User: What surface does the binder cover on this target, the 2-amino-thiazoline-4-carboxylic acid hydrolase from Chloroflexota? The binder is an 87-residue minibinder.

Target sequence: MPEEQPISILQQRRIEANLIKALLPAFEKELGREKTRQILTEVIMELARRTGEALRQTVPDDTLPSLASTWEPWLRGDALETEVLELSDNAYHFNVTRCKYAEMYRELGLEDLGYTLSCNRDASLVQGFSDRITLTRTQTIMEGAPFCDFRYNRKAD

Starting binder sequence: DDDDDEDEAEALLKLILYLLFGAGDGFDFDFDNNPFDFDYDDKEKIFKKFLKILKKLAKKHGDLSDDELEYIAKILAQKAYDQYRRR

Here is the predicted structure of the unmutated complex.
Amino acid sequence: MPEEQPISILQQRRIEANLIKALLPAFEKELGREKTRQILTEVIMELARRTGEALRQTVPDDTLPSLASTWEPWLRGDALETEVLELSDNAYHFNVTRCKYAEMYRELGLEDLGYTLSCNRDASLVQGFSDRITLTRTQTIMEGAPFCDFRYNRKAD
Amino acid sequence: DDDDDEDEAEALLKLILYLLFGAGDGFDFDFDNNPFDFDYDDKEKIFKKFLKILKKLAKKHGDLSDDELEYIAKILAQKAYDQYRRR
């Protein structure tokens, strides 16, 4: 059956965060906190890499405008406020000045998991998209900074 | 000993995470080689099995209500059913 309209990534992350909030304490008691968080980190990063690989197949090349063109679902619902500083074939620099993902995790009392469940994906996603692109990001709103400083750079052919 | 229970809990956590966060594209879950013997053709049976597993975990370690466990099991069953049918 066709679905109504697809939910935004933000809405999907809220559903997922509530489920993780509910289940994770039981896994932490069974496996220990450190191992549970390690498994969570490893799985999230692997899934992000696969997402990047899939996104690469939806665009004609691995340039930064092509990468940027794949991001609408994450922006939907005004989930991120951004200030674009540069977008060219080899540099995509922007700041995220408001992040509703971070606000959502704080509302749920999960700010210590929000980096793992969301921010931690970003470098792995681009790794899956292109081995020529690196992400440098030194701060995030999730961690308490006033903005996230995304600096994607692509090694030219 | 505790090794078998930990191995099952680790596998369950990985399965749940893959189902929840695996978004459906490019992901290959090994439906034929995992420790959980689901009948992936029958969403209601997947639901009942997830519910039984989650209730066992919750009784041992958690404080989830029956309604919460049922909601979680329905979501997981739908995702497992959908991903199996895509392969």
């Amino acid at each position: 059956m066709p679905e109504e309209q697809p939910i935004s990534i933000l809405q999907q992350r809220r559903i997922e965060a509530n489920l993780i909030k509910a289940l994770l304490p039981a896994f932490e008691k069974e496996l220990g906190r450190e191992k549970t968080r390690q498994i969570l980190t490893e799985v999230i990063m692997e899934l992000a890499r696969r997402t990047g690989e899939a996104l690469r197949q939806t665009v004609p090349d691995d340039t930064l405008p092509s990468l940027a063109s794949t991001w609408e679902p994450w922006l939907r619902g005004d989930a991120l406020e951004t200030e674009v500083l540069e977008l060219s074939d080899n540099a995509y620099h922007f700041n995220v000045t408001r992040c509703k993902y971070a606000e959502m995790y704080r509302e749920l009392g999960l700010e210590d998991l929000g980096y793992t469940l969301s921010c931690n994906r970003d470098a792995s996603l681009v790794q899956g998209f292109s081995d020529r692109i690196t992400l440098t990001r030194t701060q995030t709103i999730m961690e308490g900074a006033p903005f996230c400083d995304f600096r994607y750079n692509r090694k030219a052919d | 000993d505790d090794d078998d229970d930990e191995d099952e809990a680790e596998a369950l956590l990985k399965l749940i995470l893959y189902l929840l966060f695996g978004a459906g594209d490019g992901f290959d879950f090994d439906f034929d080689n995992n420790p959980f013997d689901f009948d992936y053709d029958d969403k209601e049976k997947i639901f009942k099995k997830f519910l039984k597993i989650l209730k066992k975990l919750a009784k041992k370690h958690g404080d989830l209500s029956d309604d919460e466990l049922e909601y979680i099991a329905k979501i997981l069953a739908q995702k497992a059913y959908d991903q199996y049918r895509r392969r």

Model: It covers a helical, largely hydrophobic face that includes the target's Leu19, Leu23, Phe27, Ile39, Val43 and Leu47, bordered by charged residues such as Glu16, Glu30 and Arg50. The binder's first helix lies along this face, supported by the following loop and two more helices. All structures and shifts in binding here are computed, not measured.

User: The first round makes F21K/D28E/L57V/L64Y in the starting design. Is that likely to harm binding?

Model: Yes, it is likely harmful. The binder's Phe21, in the first helix, rests against the target's Glu16, Ile20 and Ile44. Lysine pairs with Glu16 but leaves Ile20. In the binder's second helix, the smaller Val57 loses the target's Ala26. The lost packing may outweigh the new polar bonds, including one from binder Tyr64 to the backbone of target Ala22.

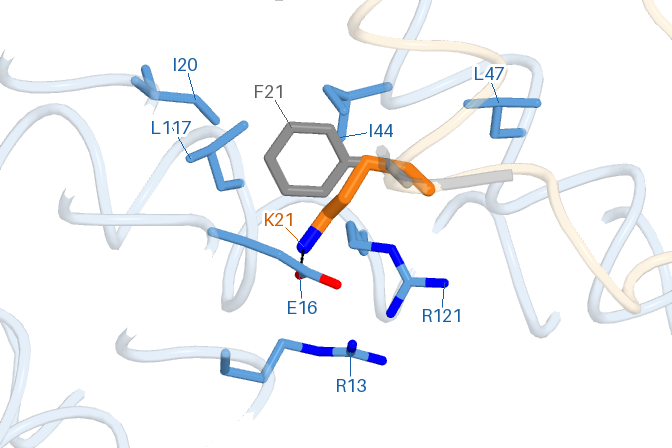
F21K near the target's Arg13, Glu16, Ile20 and Ile44, with the old side chain gray, the new one orange and target residues blue. Each close-up shows one of several predicted models, with close polar atoms joined by dashes; some don't hold up in repeat predictions, and the text doesn't count them.

User: How should F21D/F27Y/D28N/E70K rank against the starting design?

Model: About level in predicted binding, so the start stays. Binder Asp21 trades the phenylalanine's packing for salt bridges to the target's Arg13 and Arg121, but sits near the like-charged Glu16, so gains and losses may cancel. Binder Tyr27 keeps the old contacts, and the other changed residues have no lasting ones.

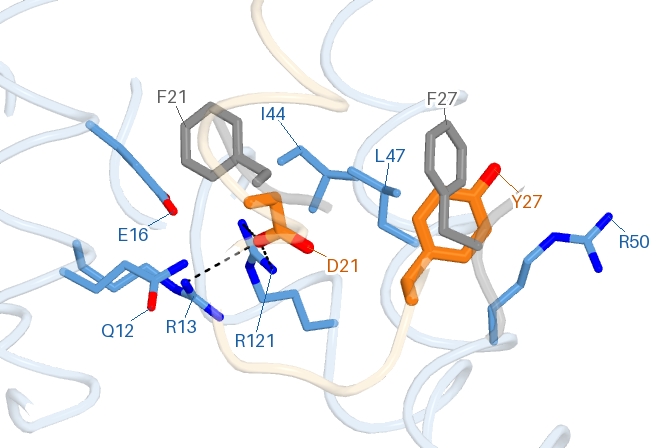
F21D and F27Y with the target's Arg13, Glu16, Leu47, Arg50 and Arg121.

User: Does F27L alone show enhanced affinity over the start?

Model: Yes, predicted affinity is enhanced, making this the best design so far. In the binder's loop, leucine lies against the target's Leu47 and Arg50, as phenylalanine does. Nearby, binder Asp25 gains salt bridges to target Arg13 and Arg121, and binder Asp28 a backbone hydrogen bond to Arg50. The smaller side chain may let the loop settle closer.

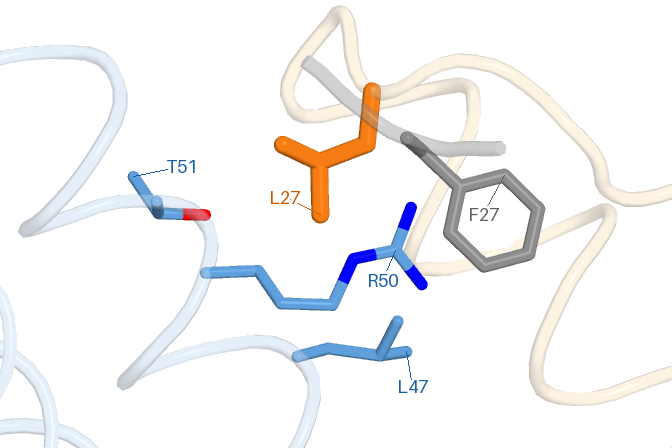
F27L beside the target's Leu47, Arg50 and Thr51, with the old binder laid onto the new pose.

User: Building on that, is L27Y likely to be harmful?

Model: Yes, the prediction is weaker binding, so leucine stays. Tyrosine touches the same target residues, but binder Asp25 loses its bridge to target Arg121, and binder Tyr18 loses target Glu46. An aromatic ring here seems to disturb the neighboring contacts.

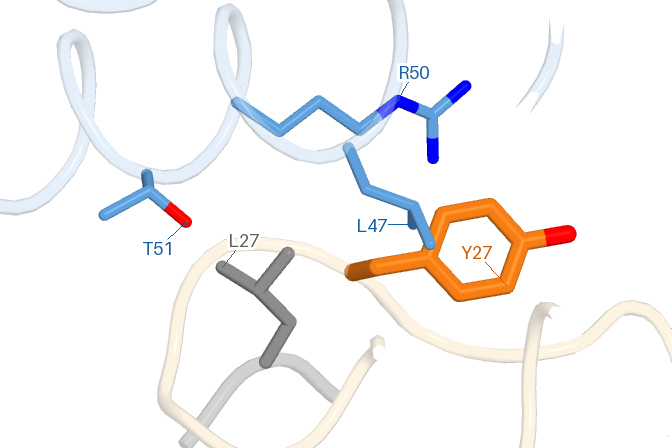
L27Y beside the target's Leu47, Arg50 and Thr51.

User: Where does D5E/A9P/F21L rank against the best design so far?

Model: Below it in predicted binding. Binder Pro9 loses alanine's contact with target Phe27, and binder Leu21 falls short of target Ile20. Proline also lacks the backbone hydrogen a helix uses, so it may distort the first helix, though the changes cannot be separated.

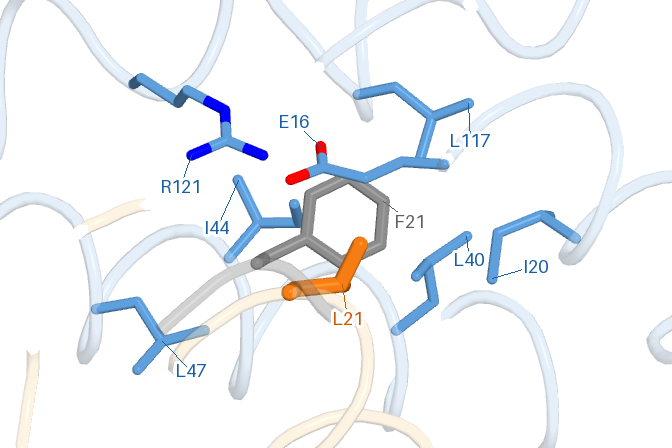
F21L among the target's Glu16, Ile20, Ile44 and Leu47.

User: Does E10W/G24T/L57W/I75V improve affinity?

Model: No, computed affinity is diminished. Tryptophan at binder position 10 gives up glutamate's salt bridge to target Lys35 and its contact with Leu31. Binder Thr24 gains packing on target Ile9 and Gln12 and a hydrogen bond to Glu16, while binder Trp57 and Val75 keep their partners. The lost bridge may contribute, as may binder Tyr18 losing target Glu46.

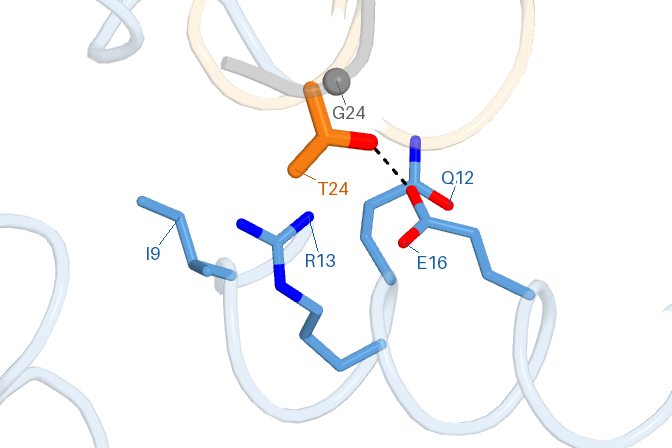
G24T near the target's Ile9, Gln12, Arg13 and Glu16.

User: Would E10W/L12M/L54I be expected to hurt binding?

Model: Yes, it probably would. Binder Trp10 again forfeits the bridge to target Lys35, touching only Ile39. Binder Met12 stays on target Phe27, and binder Ile54 loses a faint contact with target Leu23. Tryptophan may suit this charged rim poorly, but it never appears alone.

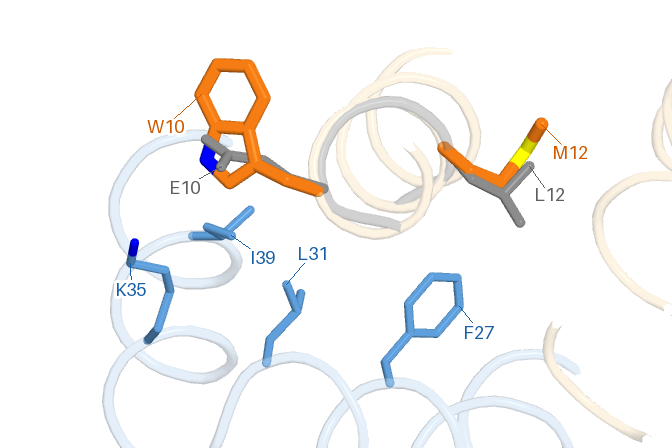
E10W and L12M with the target's Phe27, Leu31, Lys35 and Ile39.

User: How does E6K/D7K/H61N/K79M compare with the best design so far?

Model: It ranks above it in predicted binding, and all four changes carry forward. Near the start of the first helix, binder Glu6 only grazes the target's Glu30 and Leu31, whereas lysine hydrogen-bonds to the Glu30 backbone and leans on Leu31. Making this acidic stretch more positive plausibly suits Glu30. Binder Asn61 keeps histidine's packing on target Ala26 and Lys29, while binder Lys7 and Met79 make no persistent contact. No single change can take the credit.

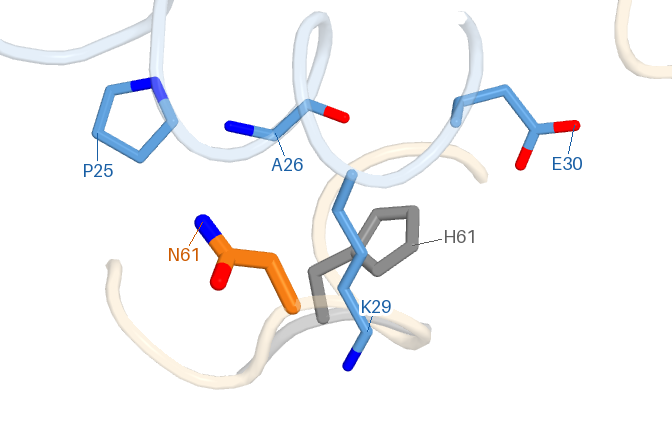
H61N beside the target's Pro25, Ala26, Lys29 and Glu30.

User: Does adding F21R/G24S/N33F enhance affinity?

Model: Yes, modelled affinity rises, and this becomes the best design so far. Binder Arg21 keeps phenylalanine's contact with target Ile44, reaches Leu47, forms a salt bridge with Glu16 and hydrogen-bonds to the Leu117 backbone. Its long stem and charged tip seem to fit this mixed site despite the target's nearby Arg13 and Arg121. Binder Ser24 adds a hydrogen bond to Arg13 that glycine lacks, and binder Phe33 stays off the interface. The gain belongs to the set.

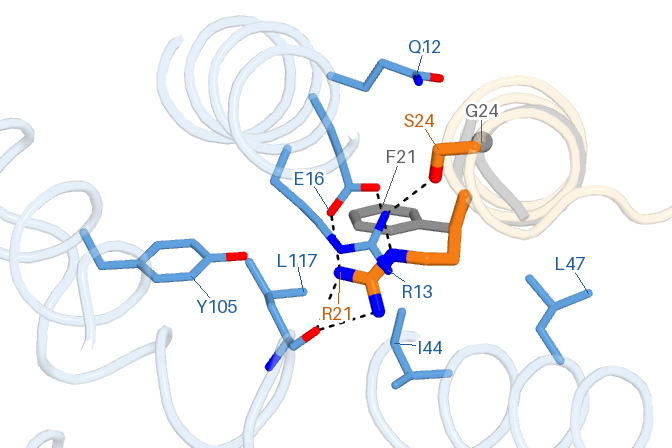
F21R and G24S with the target's Gln12, Arg13, Glu16, Ile44 and Leu117.

User: Is R21D/S24D/L27Y/N61H likely to be harmful?

Model: Yes, binding is expected to weaken. Binder Asp21 and Asp24 pair with the target's Arg121 and Arg13, respectively, but arginine's links to Glu16, Ile44 and Leu117 disappear. Binder Tyr27, already unfavorable alone, loses target Leu47, while binder His61 matches asparagine's contacts. The new salt bridges apparently do not cover the losses.

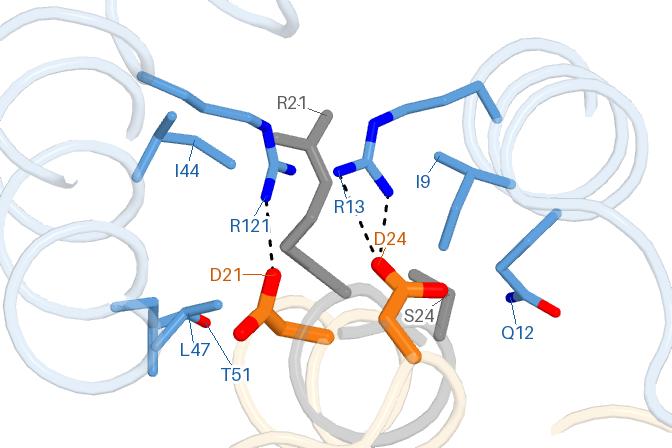
R21D and S24D near the target's Gln12, Arg13, Leu47 and Arg121.

User: How should Y18K/R21W/L27Y/N61Q be ranked?

Model: Below the best design so far in computed binding. The binder's Tyr18 lies across the target's Val43, Glu46 and Leu47 and hydrogen-bonds to Glu46; lysine only brushes that patch. Binder Trp21 packs broadly but drops arginine's polar bonds, and binder Gln61 loses target Lys29 and Glu30. Any of these, or tyrosine at binder position 27, could contribute.

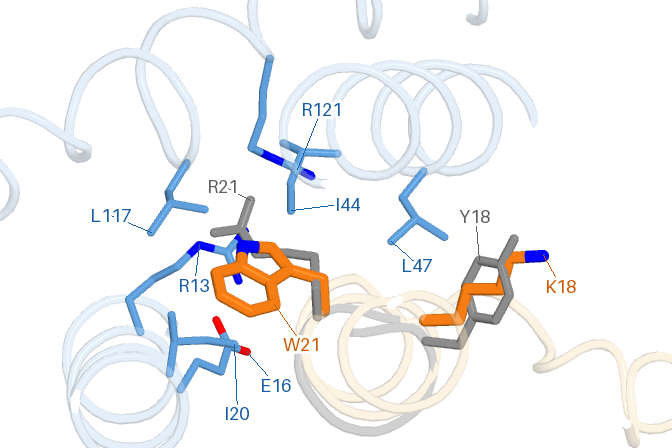
R21W and Y18K with the target's Arg13, Glu16, Ile20, Ile44 and Leu47.

User: Does D5Q/E10L/L20F/I75W strengthen binding?

Model: No, predicted binding is far weaker, and no reliable bound arrangement emerges. The binder's Leu20 and Ile75, from the first and third helices, both meet target Leu19 in the best design so far. Larger rings might crowd that spot, but there are no trustworthy new contacts to confirm it.

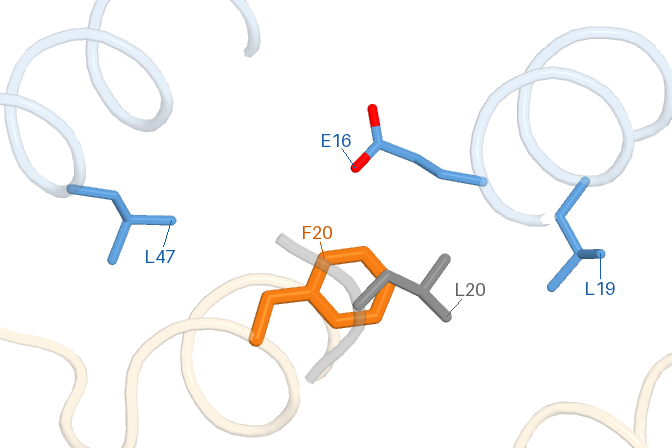
L20F near the target's Glu16, Leu19 and Leu47, with the variant laid onto the earlier design's pose.

User: Is L13V/Y18Q/R21A/L57Y likely to damage binding?

Model: Yes, the predicted damage is large. Binder Val13 no longer reaches target Leu40, Gln18 loses target Val43 and Glu46, and Ala21 keeps only target Leu47. Binder Tyr57 also leaves target Ala26 and Phe27. Shortening side chains along the first helix probably hollows out the interface.

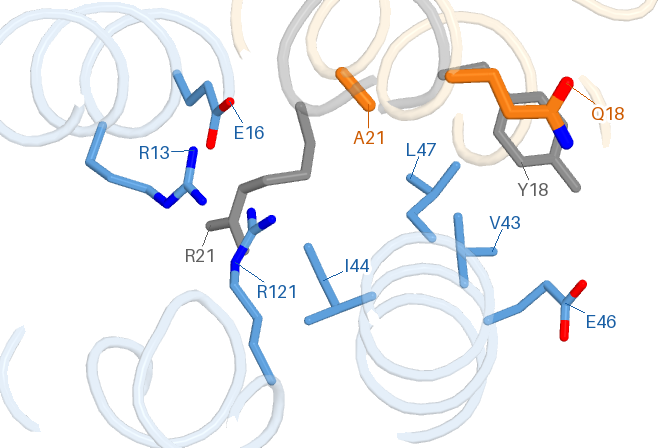
R21A and Y18Q with the target's Glu16, Val43, Ile44, Glu46 and Leu47.

User: Where does L13A/L54I/N61L rank?

Model: Far below the best design so far in predicted binding, and its placement on the target is uncertain. The changes remove binder Leu13, which fills the space among target Phe27, Ile39 and Leu40; binder Leu54, which touches target Leu23; and binder Asn61, which in that design hydrogen-bonds to target Glu30. A cavity at position 13 is one plausible cause.

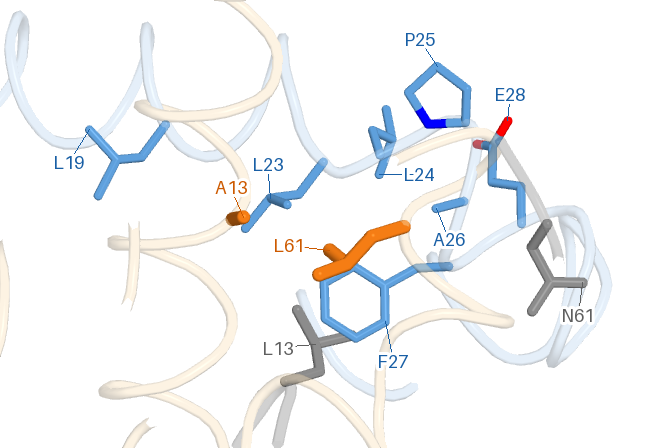
N61L and L13A near the target's Leu23, Ala26 and Phe27, with the variant laid onto the earlier design's pose.

User: Does L76R by itself enhance affinity?

Model: No, modelled affinity falls sharply, with no dependable pose. The binder's Leu76, in the third helix, sits against target Leu19. Arginine probably forces a charge into a hydrophobic junction, and might unsettle the binder's own fold too.

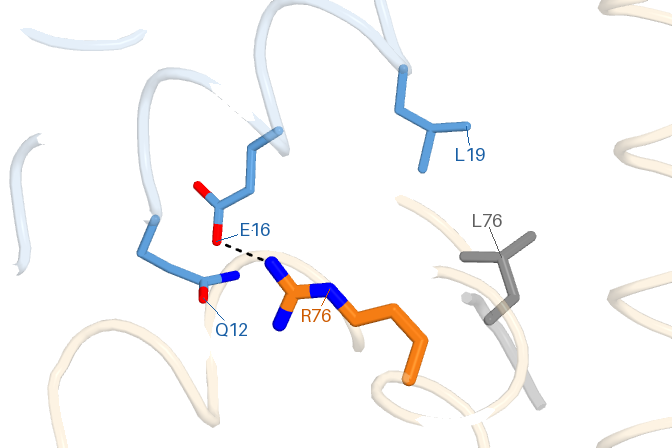
L76R near the target's Gln12, Glu16 and Leu19.

User: Is D5N/L57V/I72V likely to be harmful?

Model: Yes, it is predicted to bind less well, even though binder Asn5 removes a like charge near target Glu30. Binder Val57 keeps target Phe27 but loses Ala26 and Glu30. Binder Val72 still touches target Leu19 and Leu23, yet binder Leu76 slips off Leu19. The shorter valines may loosen the packing.

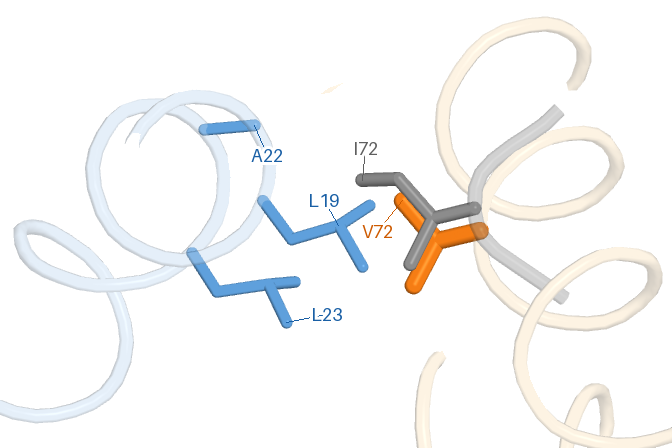
I72V beside the target's Leu19, Ala22 and Leu23.

User: How does A9L/Y18F/L27S/L57F rank against the best design so far?

Model: Far below it in predicted binding. Binder Ser27 lets go of the target's Leu47 and Arg50, and binder Phe57 makes none of leucine's contacts. Binder Phe18, lacking the hydroxyl, loses target Glu46, while binder Leu9 keeps alanine's partners. Losing grip on both sides of the interface may explain the large drop.

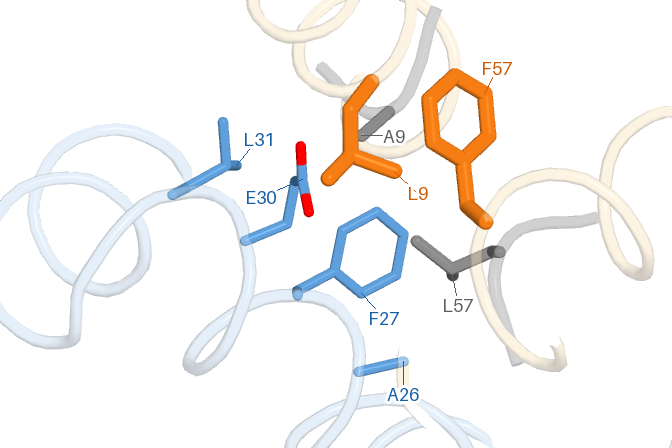
A9L and L57F with the target's Ala26, Phe27, Glu30 and Leu31.

User: Which design is best overall?

Model: The one from the ninth round, carrying E6K/D7K/F21R/G24S/F27L/N33F/H61N/K79M. It is predicted to bind far better than the start, with a confidently modelled interface.

Its sequence is: DDDDDKKEAEALLKLILYLLRGASDGLDFDFDFNPFDFDYDDKEKIFKKFLKILKKLAKKNGDLSDDELEYIAKILAQMAYDQYRRR

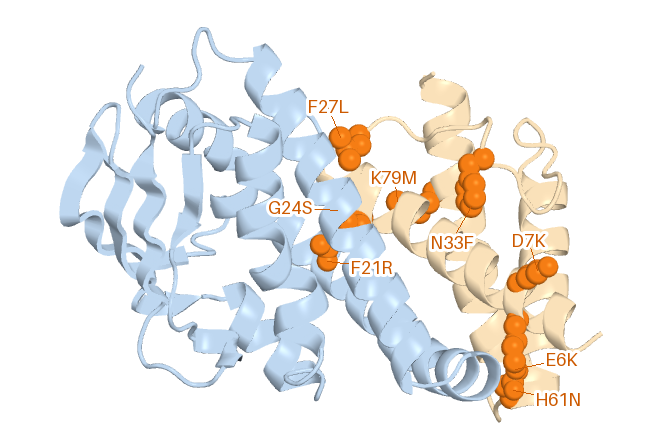
The whole final complex, with the target pale blue, the binder pale orange and side chains that differ from the start as orange spheres.

User: What does this target want from a binder?

Model: The predictions favor a close-fitting aliphatic center. Binder Ala9, Leu13, Leu17 and Leu57 together cover the target's Phe27, Ile39, Leu40 and Val43, while binder Leu20, Ile72, Ile75 and Leu76 surround target Leu19. At binder position 27, leucine outperforms phenylalanine and tyrosine against target Leu47 and Arg50.

Around that center, they favor side chains that pack and make polar bonds: binder Tyr18 for target Glu46, Arg21 for target Glu16 and the Leu117 backbone, and Lys6 and Asn61 for target Glu30. Binder Ser24 and Asp25 suit target Arg13.

They disfavor arginine at binder position 76 and, on the weaker evidence of combined changes, shorter side chains at 13, valine or aromatics at 57, serine at 27, proline at 9, tryptophan at 10 and bulky rings crowding target Leu19.